# Tuning an antibody Fv against a Post-SET domain-containing protein

Our target is a Post-SET domain-containing protein from an Actinomycetes bacterium.

Target sequence: MTGRDEKPKPAERDLLSEVNAHVHAAARRFQGVEPEPDHWEFTCECGAPDCREAVSLTLAEYEAQRAAGQPVVAPGHRRHA

Starting Fv, with each chain numbered sequentially: VH: EVQLVESGGGLVQPGGSLRLSCAASGFPLEVYSIHWVRQAPGKGLEWVARIDTFFRDTRYADSVKGRFTISADTSKNTAYLQMNSLRAEDTAVYYCSRSPPGGDGVFRVWGQGTLVTVSS VL: DIQMTQSPSSLSASVGDRVTITCRASQDIYKFLAWYQQKPGKAPKLLIYSADKLQSGVPSRFSGSRSGTDFTLTISSLQPEDFATYYCQQSKSDPLTFGQGTKVEIK

Co-folded model of the target and the binder:
Amino acid sequence: MTGRDEKPKPAERDLLSEVNAHVHAAARRFQGVEPEPDHWEFTCECGAPDCREAVSLTLAEYEAQRAAGQPVVAPGHRRHA
Amino acid sequence: EVQLVESGGGLVQPGGSLRLSCAASGFPLEVYSIHWVRQAPGKGLEWVARIDTFFRDTRYADSVKGRFTISADTSKNTAYLQMNSLRAEDTAVYYCSRSPPGGDGVFRVWGQGTLVTVSS
Amino acid sequence: DIQMTQSPSSLSASVGDRVTITCRASQDIYKFLAWYQQKPGKAPKLLIYSADKLQSGVPSRFSGSRSGTDFTLTISSLQPEDFATYYCQQSKSDPLTFGQGTKVEIK
């Protein structure tokens, strides 16, 4: 199986957003009352078939992106329509 | 501090079994892919197995399929490699490592390694 | 499976030399290639990912490049602490595979 090579664009974008939501929830539980703003690795949500870039954000930065309705993307990337 | 610590290596006879542990600290294990990579004495690196608990996915190198099983216990934040039917060619230092979720396969964090010696 | 053929197997160079190590993939892997440094008795350390991206904390004398299925790690001015073995690794598809390594010795 070569499923890692090519994923459908719409399903891949939805899956990447779900992966990042899971990362956020698990990281929030793990970080708990920790005083330091640790950086966590999220996956770029641009949807390009060959993009596998990690995006390093604090949990607060990720939450701000979600509150603003903005996708988590690597520098210079944008969400494909 | 993000850290991976391997344990469980040792001397074992051919046909024997060992279970290696990879204890993670500083991050929740379930949000990364955890890999085992081995290095025979004086030789290069060989990828062995990975586990993605989020995707419920495991993969193995052909050289170990059917003999090795990778697993994880998220409540203990630890991954395991169960090695059965060991052969002399399985002698190596075994490293665990992590890669980002979504599978870019790049190893940014490594443990110190644990030595497995398979010898009569 | 994708084979990674690394050359040379070893080299000797003087401090200050420009050193290049090449790695060829047996099939197209786009930019999904990483370079690692390993010193005796230590775990590998990531230097370059995505063919040409420098990992945080790695000195800028290290760089990577890609031309088709040929990849190059360059050390622009070799330092004494660069004595190590270097591995390339493709991250395109399972099984993940490494080159056989290049040992760099300082004269």

Every structure and binding outcome we discuss is a computed prediction, not a measurement.

## Trial 1: Light-chain F32

We begin with light-chain F32->Q, in CDR-L1, where the phenylalanine rests against D50 and R52 in a target loop. The replacement is predicted to be beneficial, and it gives us our working design.

Glutamine only grazes D50. Elsewhere, heavy-chain F27, V31 and P101 gain contacts with target W40, A26 and V19, respectively, while P101 loses a backbone hydrogen bond to target T43. Perhaps the heavy chain seats better, but the local contacts do not explain the gain.

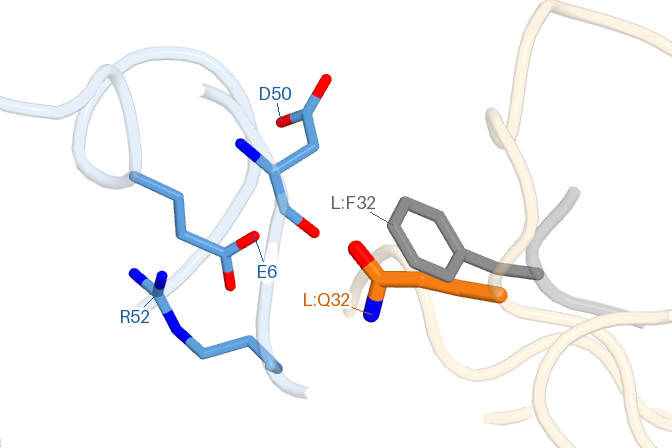
Light-chain F32->Q near target D50 and R52, with the old side chain gray, the new one orange and target residues blue. Only one of the repeated predictions is pictured each time, with dashes for its possible hydrogen bonds; some don't hold up in repeat predictions, and the text doesn't count them.

## Trial 2: Heavy-chain P28

Next comes heavy-chain P28->I. This CDR-H1 proline nestles against A26 and F30 on the target helix and W40 on a strand. The change is predicted to be severely damaging.

No reliable bound structure emerges. Isoleucine is also hydrophobic, so the site may depend on proline's compact ring or its restraint of the backbone.

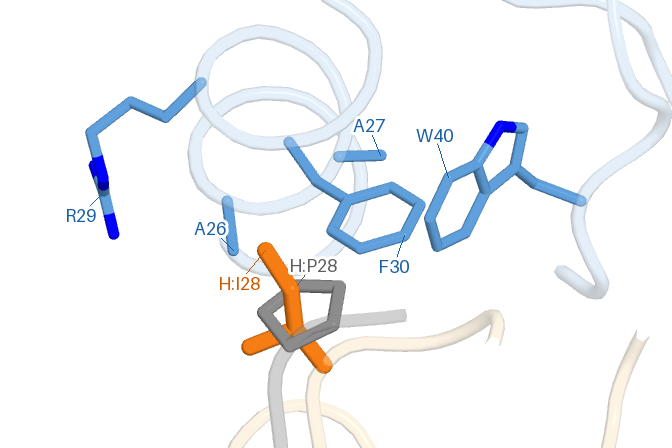
Heavy-chain P28->I with target A26, F30 and W40.

## Trial 3: Heavy-chain G102 and G103

In CDR-H3 we try heavy-chain G102->Y/G103->H. The backbone of G102 hydrogen-bonds to target R52, while G103 just brushes T43 and R52. Together they are predicted to be deleterious.

The tyrosine meets target L16 and T43, with a backbone hydrogen bond to T43, and the histidine touches L16 and hydrogen-bonds to R52. But the antibody shifts, suggesting that adjacent rings crowd this turn. More contact need not mean a better design.

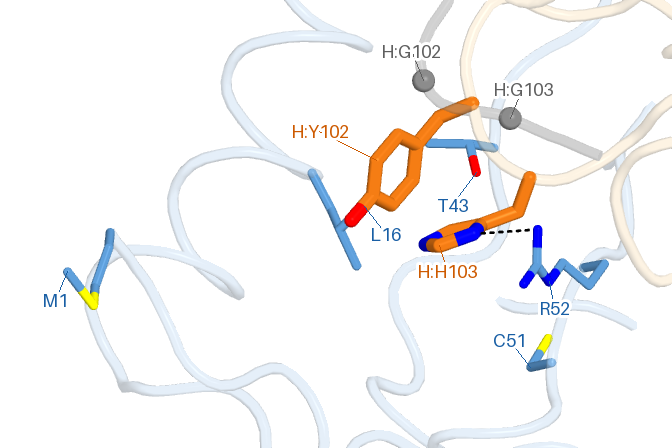
Heavy-chain G102->Y/G103->H with target L16, T43 and R52.

## Trial 4: Heavy-chain G102

What about heavy-chain G102->M alone, at the glycine whose backbone bonds to target R52? This is predicted to be neutral.

Methionine keeps that bond and reaches target L15 and L16, a natural match for a flexible, nonpolar side chain. Heavy-chain D104 stops leaning on R52, which may offset the gain. We keep the glycine.

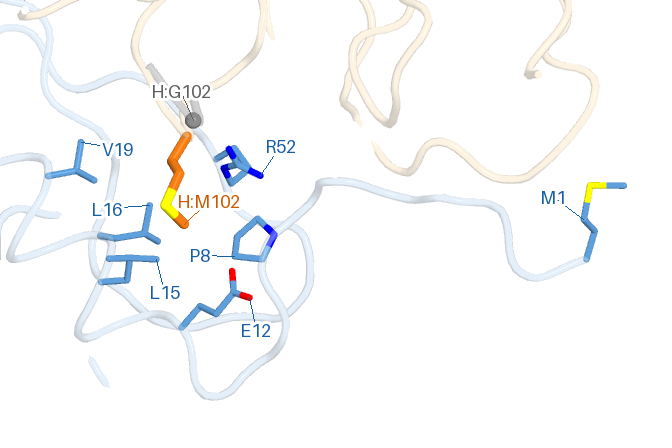
Heavy-chain G102->M with target L15, L16 and R52.

## Trial 5: Heavy-chain CDR-H1 and CDR-H2

Now consider heavy-chain G26->R/E30->I/Y32->V/F54->I. G26 skims target W40, the E30 backbone bonds to H22, Y32 lies against E41, and F54 covers V19 and H22. The set is predicted to be damaging, so we leave it behind.

Arginine finds target P35, but I30 hardly reaches A26, V32 has no lasting partner, and I54 keeps only H22. Thinner coverage of the helix and strand is a plausible cause, though we cannot blame any one replacement.

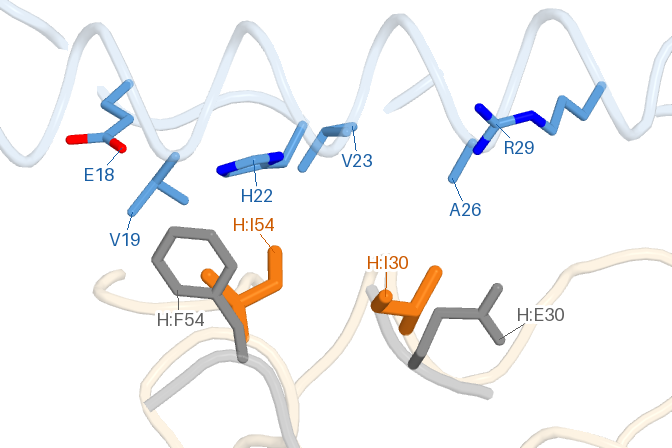
Heavy-chain F54->I/E30->I with target V19, H22 and A26.

## Trial 6: Light-chain Q32

With light-chain Q32->Y, we revisit the glutamine that grazes target D50. Against the working design, tyrosine is predicted to be deleterious.

It lies along target D50, C51 and R52 and hydrogen-bonds to their backbone, and light-chain K31 gains a salt bridge to E53. These contacts look attractive and do not account for the result. Here, glutamine fares better than either aromatic residue.

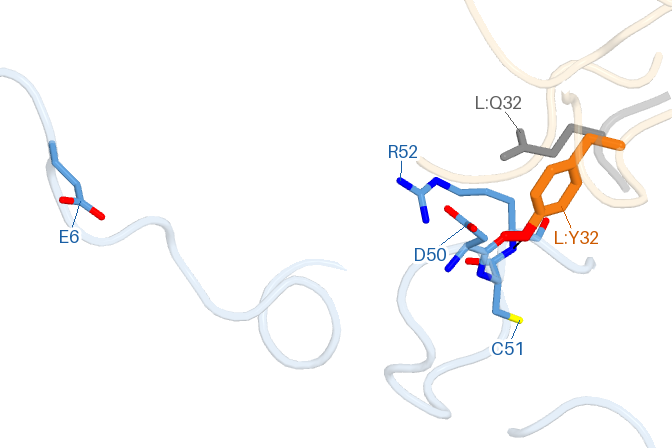
Light-chain Q32->Y with target D50, C51 and R52.

## Trial 7: Heavy-chain P100

Heavy-chain P100->I changes a CDR-H3 proline that sits at the edge of contact with target E41 and T43. It is predicted to be tolerated, without improving on the working design.

Isoleucine leans on target R52 and the antibody repositions. Heavy-chain V31, F54 and F55 gain contacts, while F27, E30 and V31 give others up. This looks like an even trade.

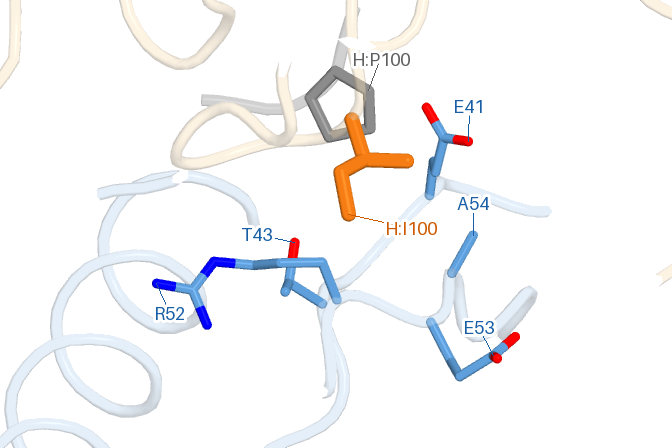
Heavy-chain P100->I with target E41, T43 and R52.

## Trial 8: Heavy-chain CDR-H1 and CDR-H3, light-chain CDR-L3

Here heavy-chain F27->M/P100->H/G102->K accompanies light-chain S93->E. F27 touches target W40, P100 skims E41 and T43, G102 bonds to R52 through its backbone, and S93 has no regular partner. The combination is predicted to be damaging.

The complex cannot be placed with confidence. A lysine near the target's leucines and R52 could be unwelcome, but that is conjecture.

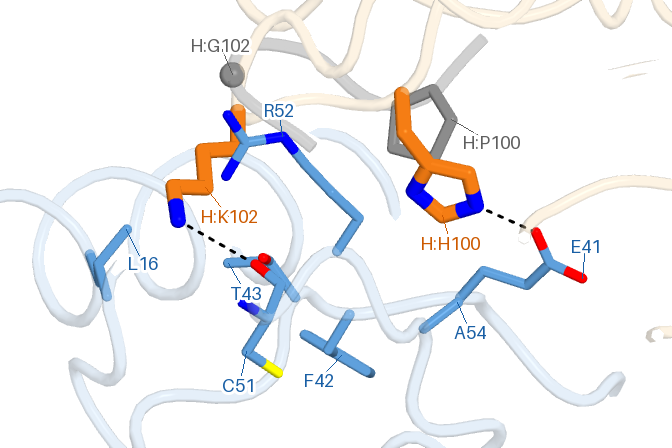
Heavy-chain G102->K/P100->H with target L16, E41, T43 and R52.

## Trial 9: Heavy-chain P101

We turn to heavy-chain P101->L, where proline contacts V19 on the target helix. The replacement is predicted to be neutral, and the working design stands.

Leucine touches the same valine. Heavy-chain P100 gains contact with target E41, while heavy-chain P28 loses A26. Apparently either nonpolar side chain can serve V19.

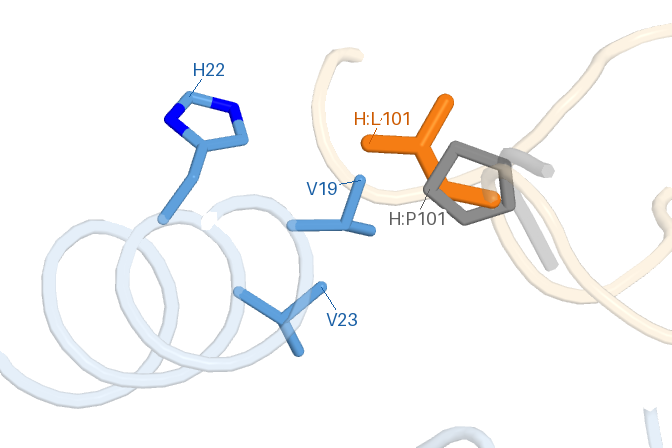
Heavy-chain P101->L with target V19, H22 and V23.

## Trial 10: Heavy-chain CDRs and light-chain D94

This trial joins heavy-chain P28->L/F55->L/G103->N with light-chain D94->L. P28 sits against target A26, F30 and W40, and F55 against L15 and V19. G103 brushes T43 and R52, while D94 makes no persistent contact. The set is predicted to be strongly deleterious.

Again there is no trustworthy complex to inspect. Losing P28 is our leading suspect, given trial 2, although the other replacements may contribute.

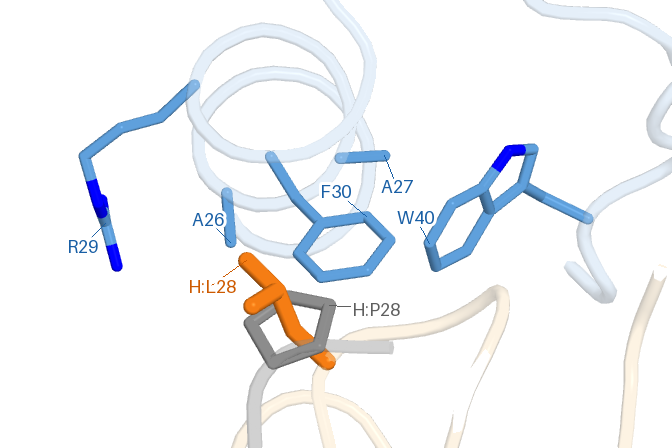
Heavy-chain P28->L with target A26, F30 and W40.

## Trial 11: Heavy-chain CDR-H3, light-chain CDR-L1 and CDR-L3

Now we combine heavy-chain P101->L/G102->M with light-chain Q32->Y/K92->W. Beforehand, P101 touches target V19, the G102 backbone bonds to R52, Q32 grazes D50, and K92 forms a salt bridge with D50. The combination is predicted to be advantageous and becomes the working design.

The antibody shifts. L101 holds target V19, and M102 spreads across L15, L16, V19 and T43. On the light chain, Y32 rests on R52 and bonds to the D50 and R52 backbone, W92 lies against both residues, and K31 pairs with E53.

Individually, the heavy-chain replacements were neutral and the tyrosine deleterious. Tryptophan may drive the gain by covering the loop, or the replacements may cooperate in the new orientation. Without a test of tryptophan alone, we cannot tell.

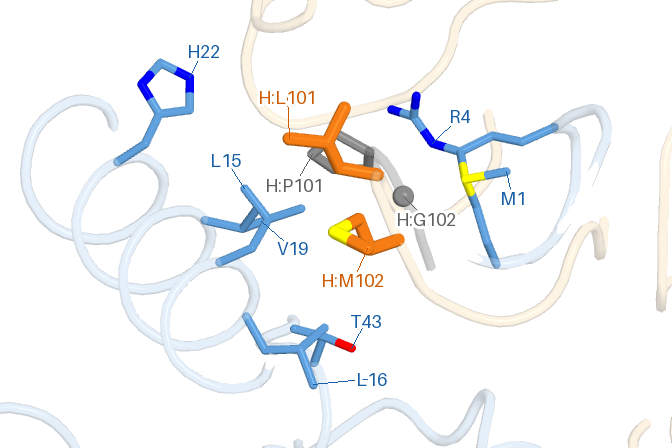
Heavy-chain G102->M/P101->L with target L15, L16, V19 and T43.

## Trial 12: Heavy-chain D104

Heavy-chain D104->S alters a CDR-H3 residue whose backbone hydrogen-bonds to the backbone of target R52. Serine is predicted to be beneficial, and we carry it forward.

That bond survives. Light-chain Y32 gains a hydrogen bond to target E53, while light-chain K31 loses its close packing there. A backbone bond needs no carboxylate, and shedding one may help near a loop bearing D50 and E53.

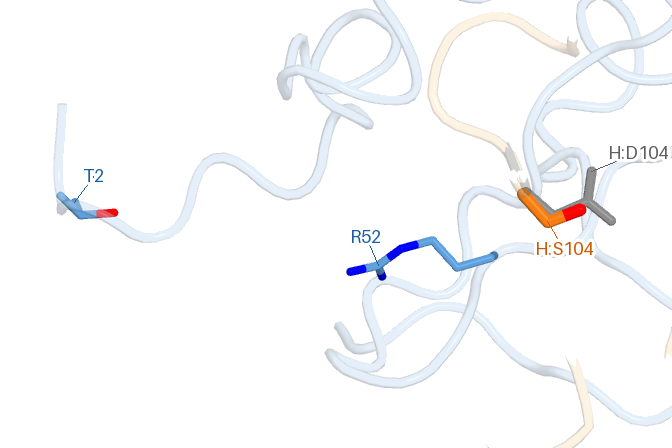
Heavy-chain D104->S with target T2 and R52.

## Trial 13: Heavy-chain L101

Can the target distinguish isomers? We try heavy-chain L101->I, at the leucine facing target V19. The swap is predicted to be tolerated, with no clear gain, so leucine stays.

Isoleucine keeps V19 and adds a backbone hydrogen bond to T43, while heavy-chain M102 picks up target L15. The position seems permissive among the nonpolar shapes tried.

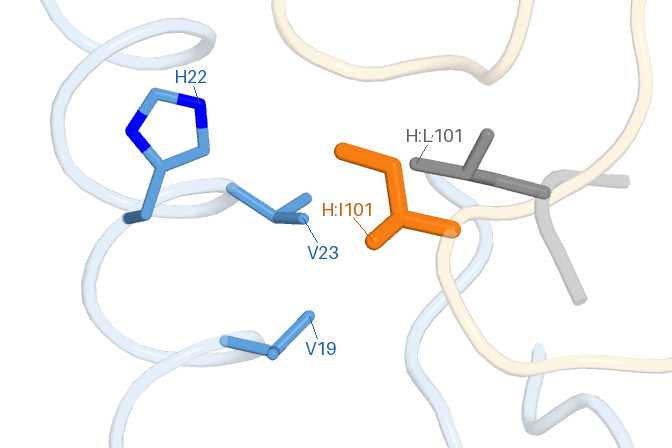
Heavy-chain L101->I with target V19, H22 and V23.

## Trial 14: Heavy-chain M102, light-chain CDR-L1 and CDR-L3

Next, heavy-chain M102->G comes with light-chain Y30->S/W92->Y/L96->I. M102 covers target L16, V19 and T43, Y30 touches D50, W92 spans D50 and R52, and L96 has no stable partner. This set is predicted to be deleterious.

Glycine scarcely reaches T43, serine loses D50, and I96 remains out of contact. Y92 touches R52 and bonds to it through the backbone, but lets go of D50. Stripping cover from both helix and loop probably underlies the loss.

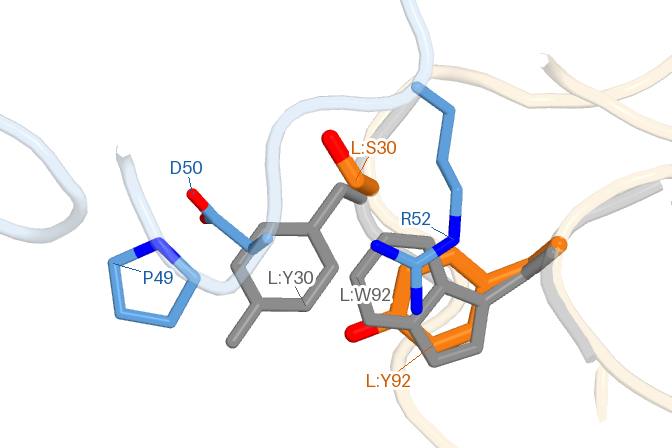
Light-chain W92->Y/Y30->S with target D50 and R52.

## Trial 15: Heavy-chain G26 and M102

In heavy-chain G26->R/M102->I, the glycine starts out brushing target F30, and the methionine lies across L16, V19 and T43. The pair is predicted to be damaging.

Arginine still only brushes F30. Isoleucine touches target M1, L16 and V19 but not T43, and light-chain Y32 loses its bond to E53. A branched side chain may span helix and strand less well, though arginine, also present in trial 5, could be responsible.

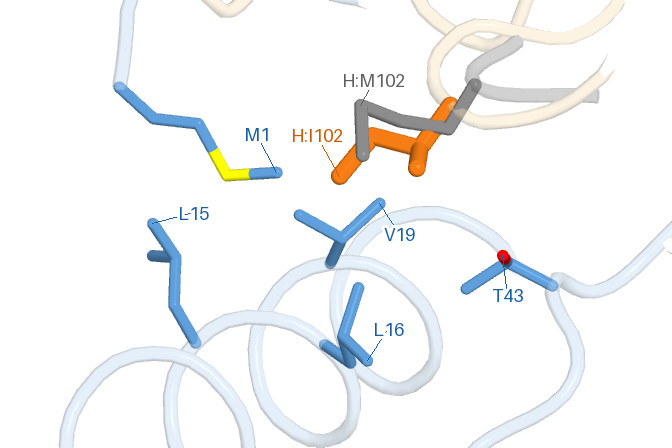
Heavy-chain M102->I with target L16, V19 and T43.

## Trial 16: Heavy-chain F54 and G103

Heavy-chain F54->G/G103->E removes one side chain and adds another. F54 covers target E18, V19 and H22, while G103 lightly touches R52. The exchange is predicted to be deleterious.

G54 retains only a glancing contact with H22. Glutamate bonds to target T43 and the E53 backbone and lies against R52, E53 and A54. However, heavy-chain S104 loses its backbone bond to R52, and heavy-chain R108 its salt bridge to E41. The new polar contacts presumably cannot repay these losses and the missing ring.

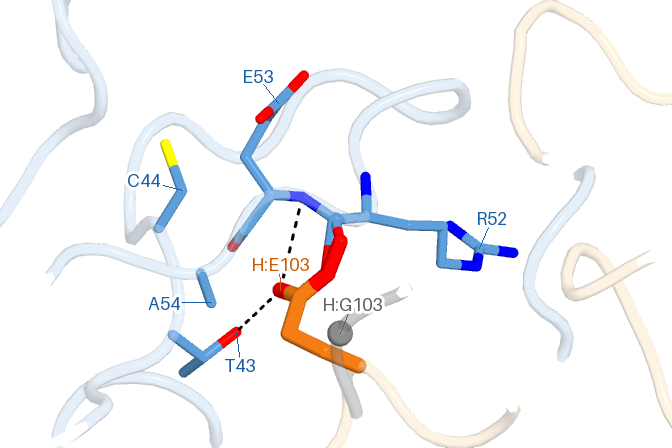
Heavy-chain G103->E with target T43, R52, E53 and A54.

## Trial 17: Heavy-chain S33 and P100

Take heavy-chain S33->L/P100->I. The serine has no consistent target contact, and the proline now touches target A54. This pair is predicted to be advantageous, and it enters the working design.

Isoleucine extends over target E41, T43 and A54. Heavy-chain Y32 gains a hydrogen bond to E41 and the M102 backbone one to T43, although light-chain Y32 loses its bond to E53. Better coverage of the strands is a likely explanation. Still, P100->I was merely tolerated earlier, and L33, though out of contact, might help shape the loops.

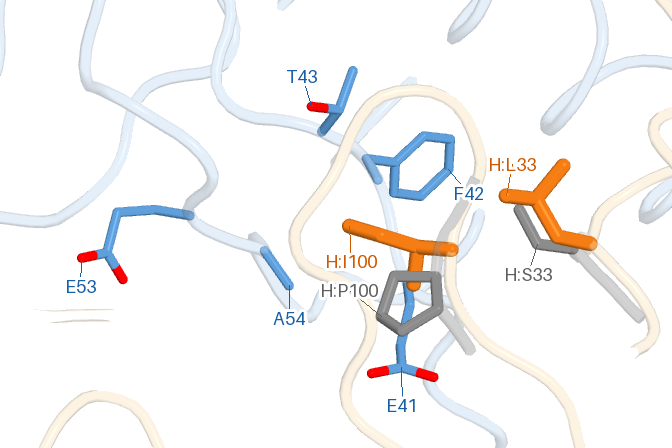
Heavy-chain P100->I/S33->L with target E41, T43 and A54.

## Trial 18: Heavy-chain M102 and light-chain W92

We pair heavy-chain M102->L with light-chain W92->S. Methionine contacts target L15, L16 and V19 and bonds to T43 through its backbone, while tryptophan covers D50 and R52. The result is predicted to be severely damaging.

Leucine keeps L15 and V19 but loses L16, and the T43 bond passes to heavy-chain L101. Serine offers only a backbone bond to R52. Both patches lose cover, which probably explains the drop, though we cannot apportion it.

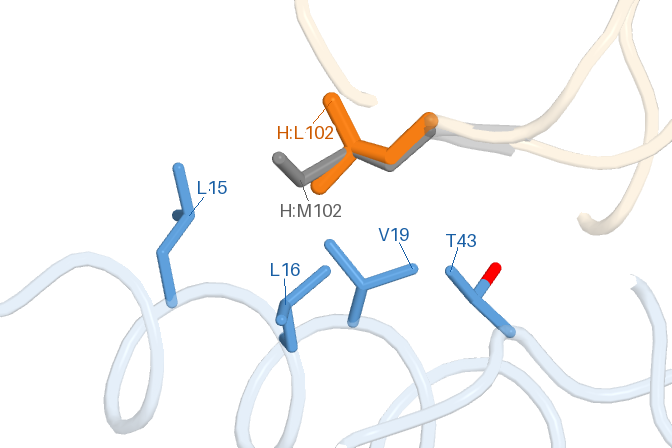
Heavy-chain M102->L with target L15, L16, V19 and T43.

## What the target wants

The best design comes from trial 17. It has a confidently modelled interface and is predicted to be far better than the start, from which it differs by heavy-chain S33->L/P100->I/P101->L/G102->M/D104->S and light-chain F32->Y/K92->W.

Final sequence: VH: EVQLVESGGGLVQPGGSLRLSCAASGFPLEVYLIHWVRQAPGKGLEWVARIDTFFRDTRYADSVKGRFTISADTSKNTAYLQMNSLRAEDTAVYYCSRSILMGSGVFRVWGQGTLVTVSS VL: DIQMTQSPSSLSASVGDRVTITCRASQDIYKYLAWYQQKPGKAPKLLIYSADKLQSGVPSRFSGSRSGTDFTLTISSLQPEDFATYYCQQSWSDPLTFGQGTKVEIK

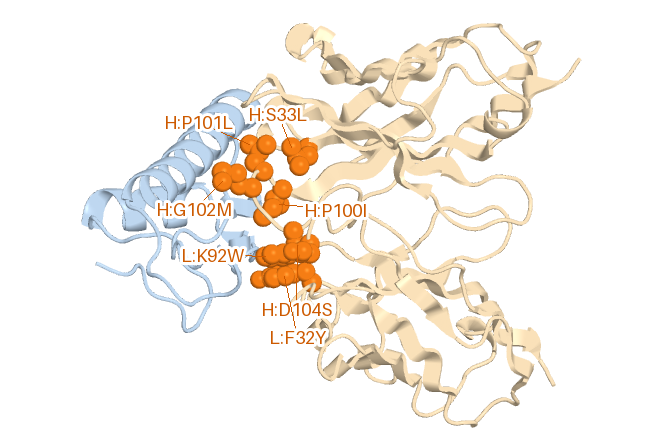
The whole final complex, with the target pale blue, the binder pale orange and side chains that differ from the start as orange spheres.

Along the target helix, the predictions favor nonpolar cover from the heavy chain: proline at 28 against A26, F30 and neighboring W40, phenylalanines at 54 and 55 over L15, V19 and H22, and a flexible methionine at 102 reaching L15, L16 and V19. Position 101 accepts leucine or isoleucine, and heavy-chain E30 adds a salt bridge to target R29.

On the strands, the favored design lays heavy-chain I100 over target E41, T43 and A54, and meets E41 with heavy-chain Y32, R98 and R108. At the target loop, it places light-chain Y30, Y32 and W92 around D50 and R52, light-chain K31 opposite E53, and a small, uncharged heavy-chain S104 against the R52 backbone. The tyrosine at light-chain 32 is favored only in combination.

The predictions argue most directly against replacing heavy-chain P28. From grouped replacements, they also caution against shrinking heavy-chain F54 or light-chain W92, exchanging heavy-chain M102 once it is seated, or adding bulk at heavy-chain G103. Above all, they favor covering helix, strands and loop together, since extra contacts at one spot often come with losses at another.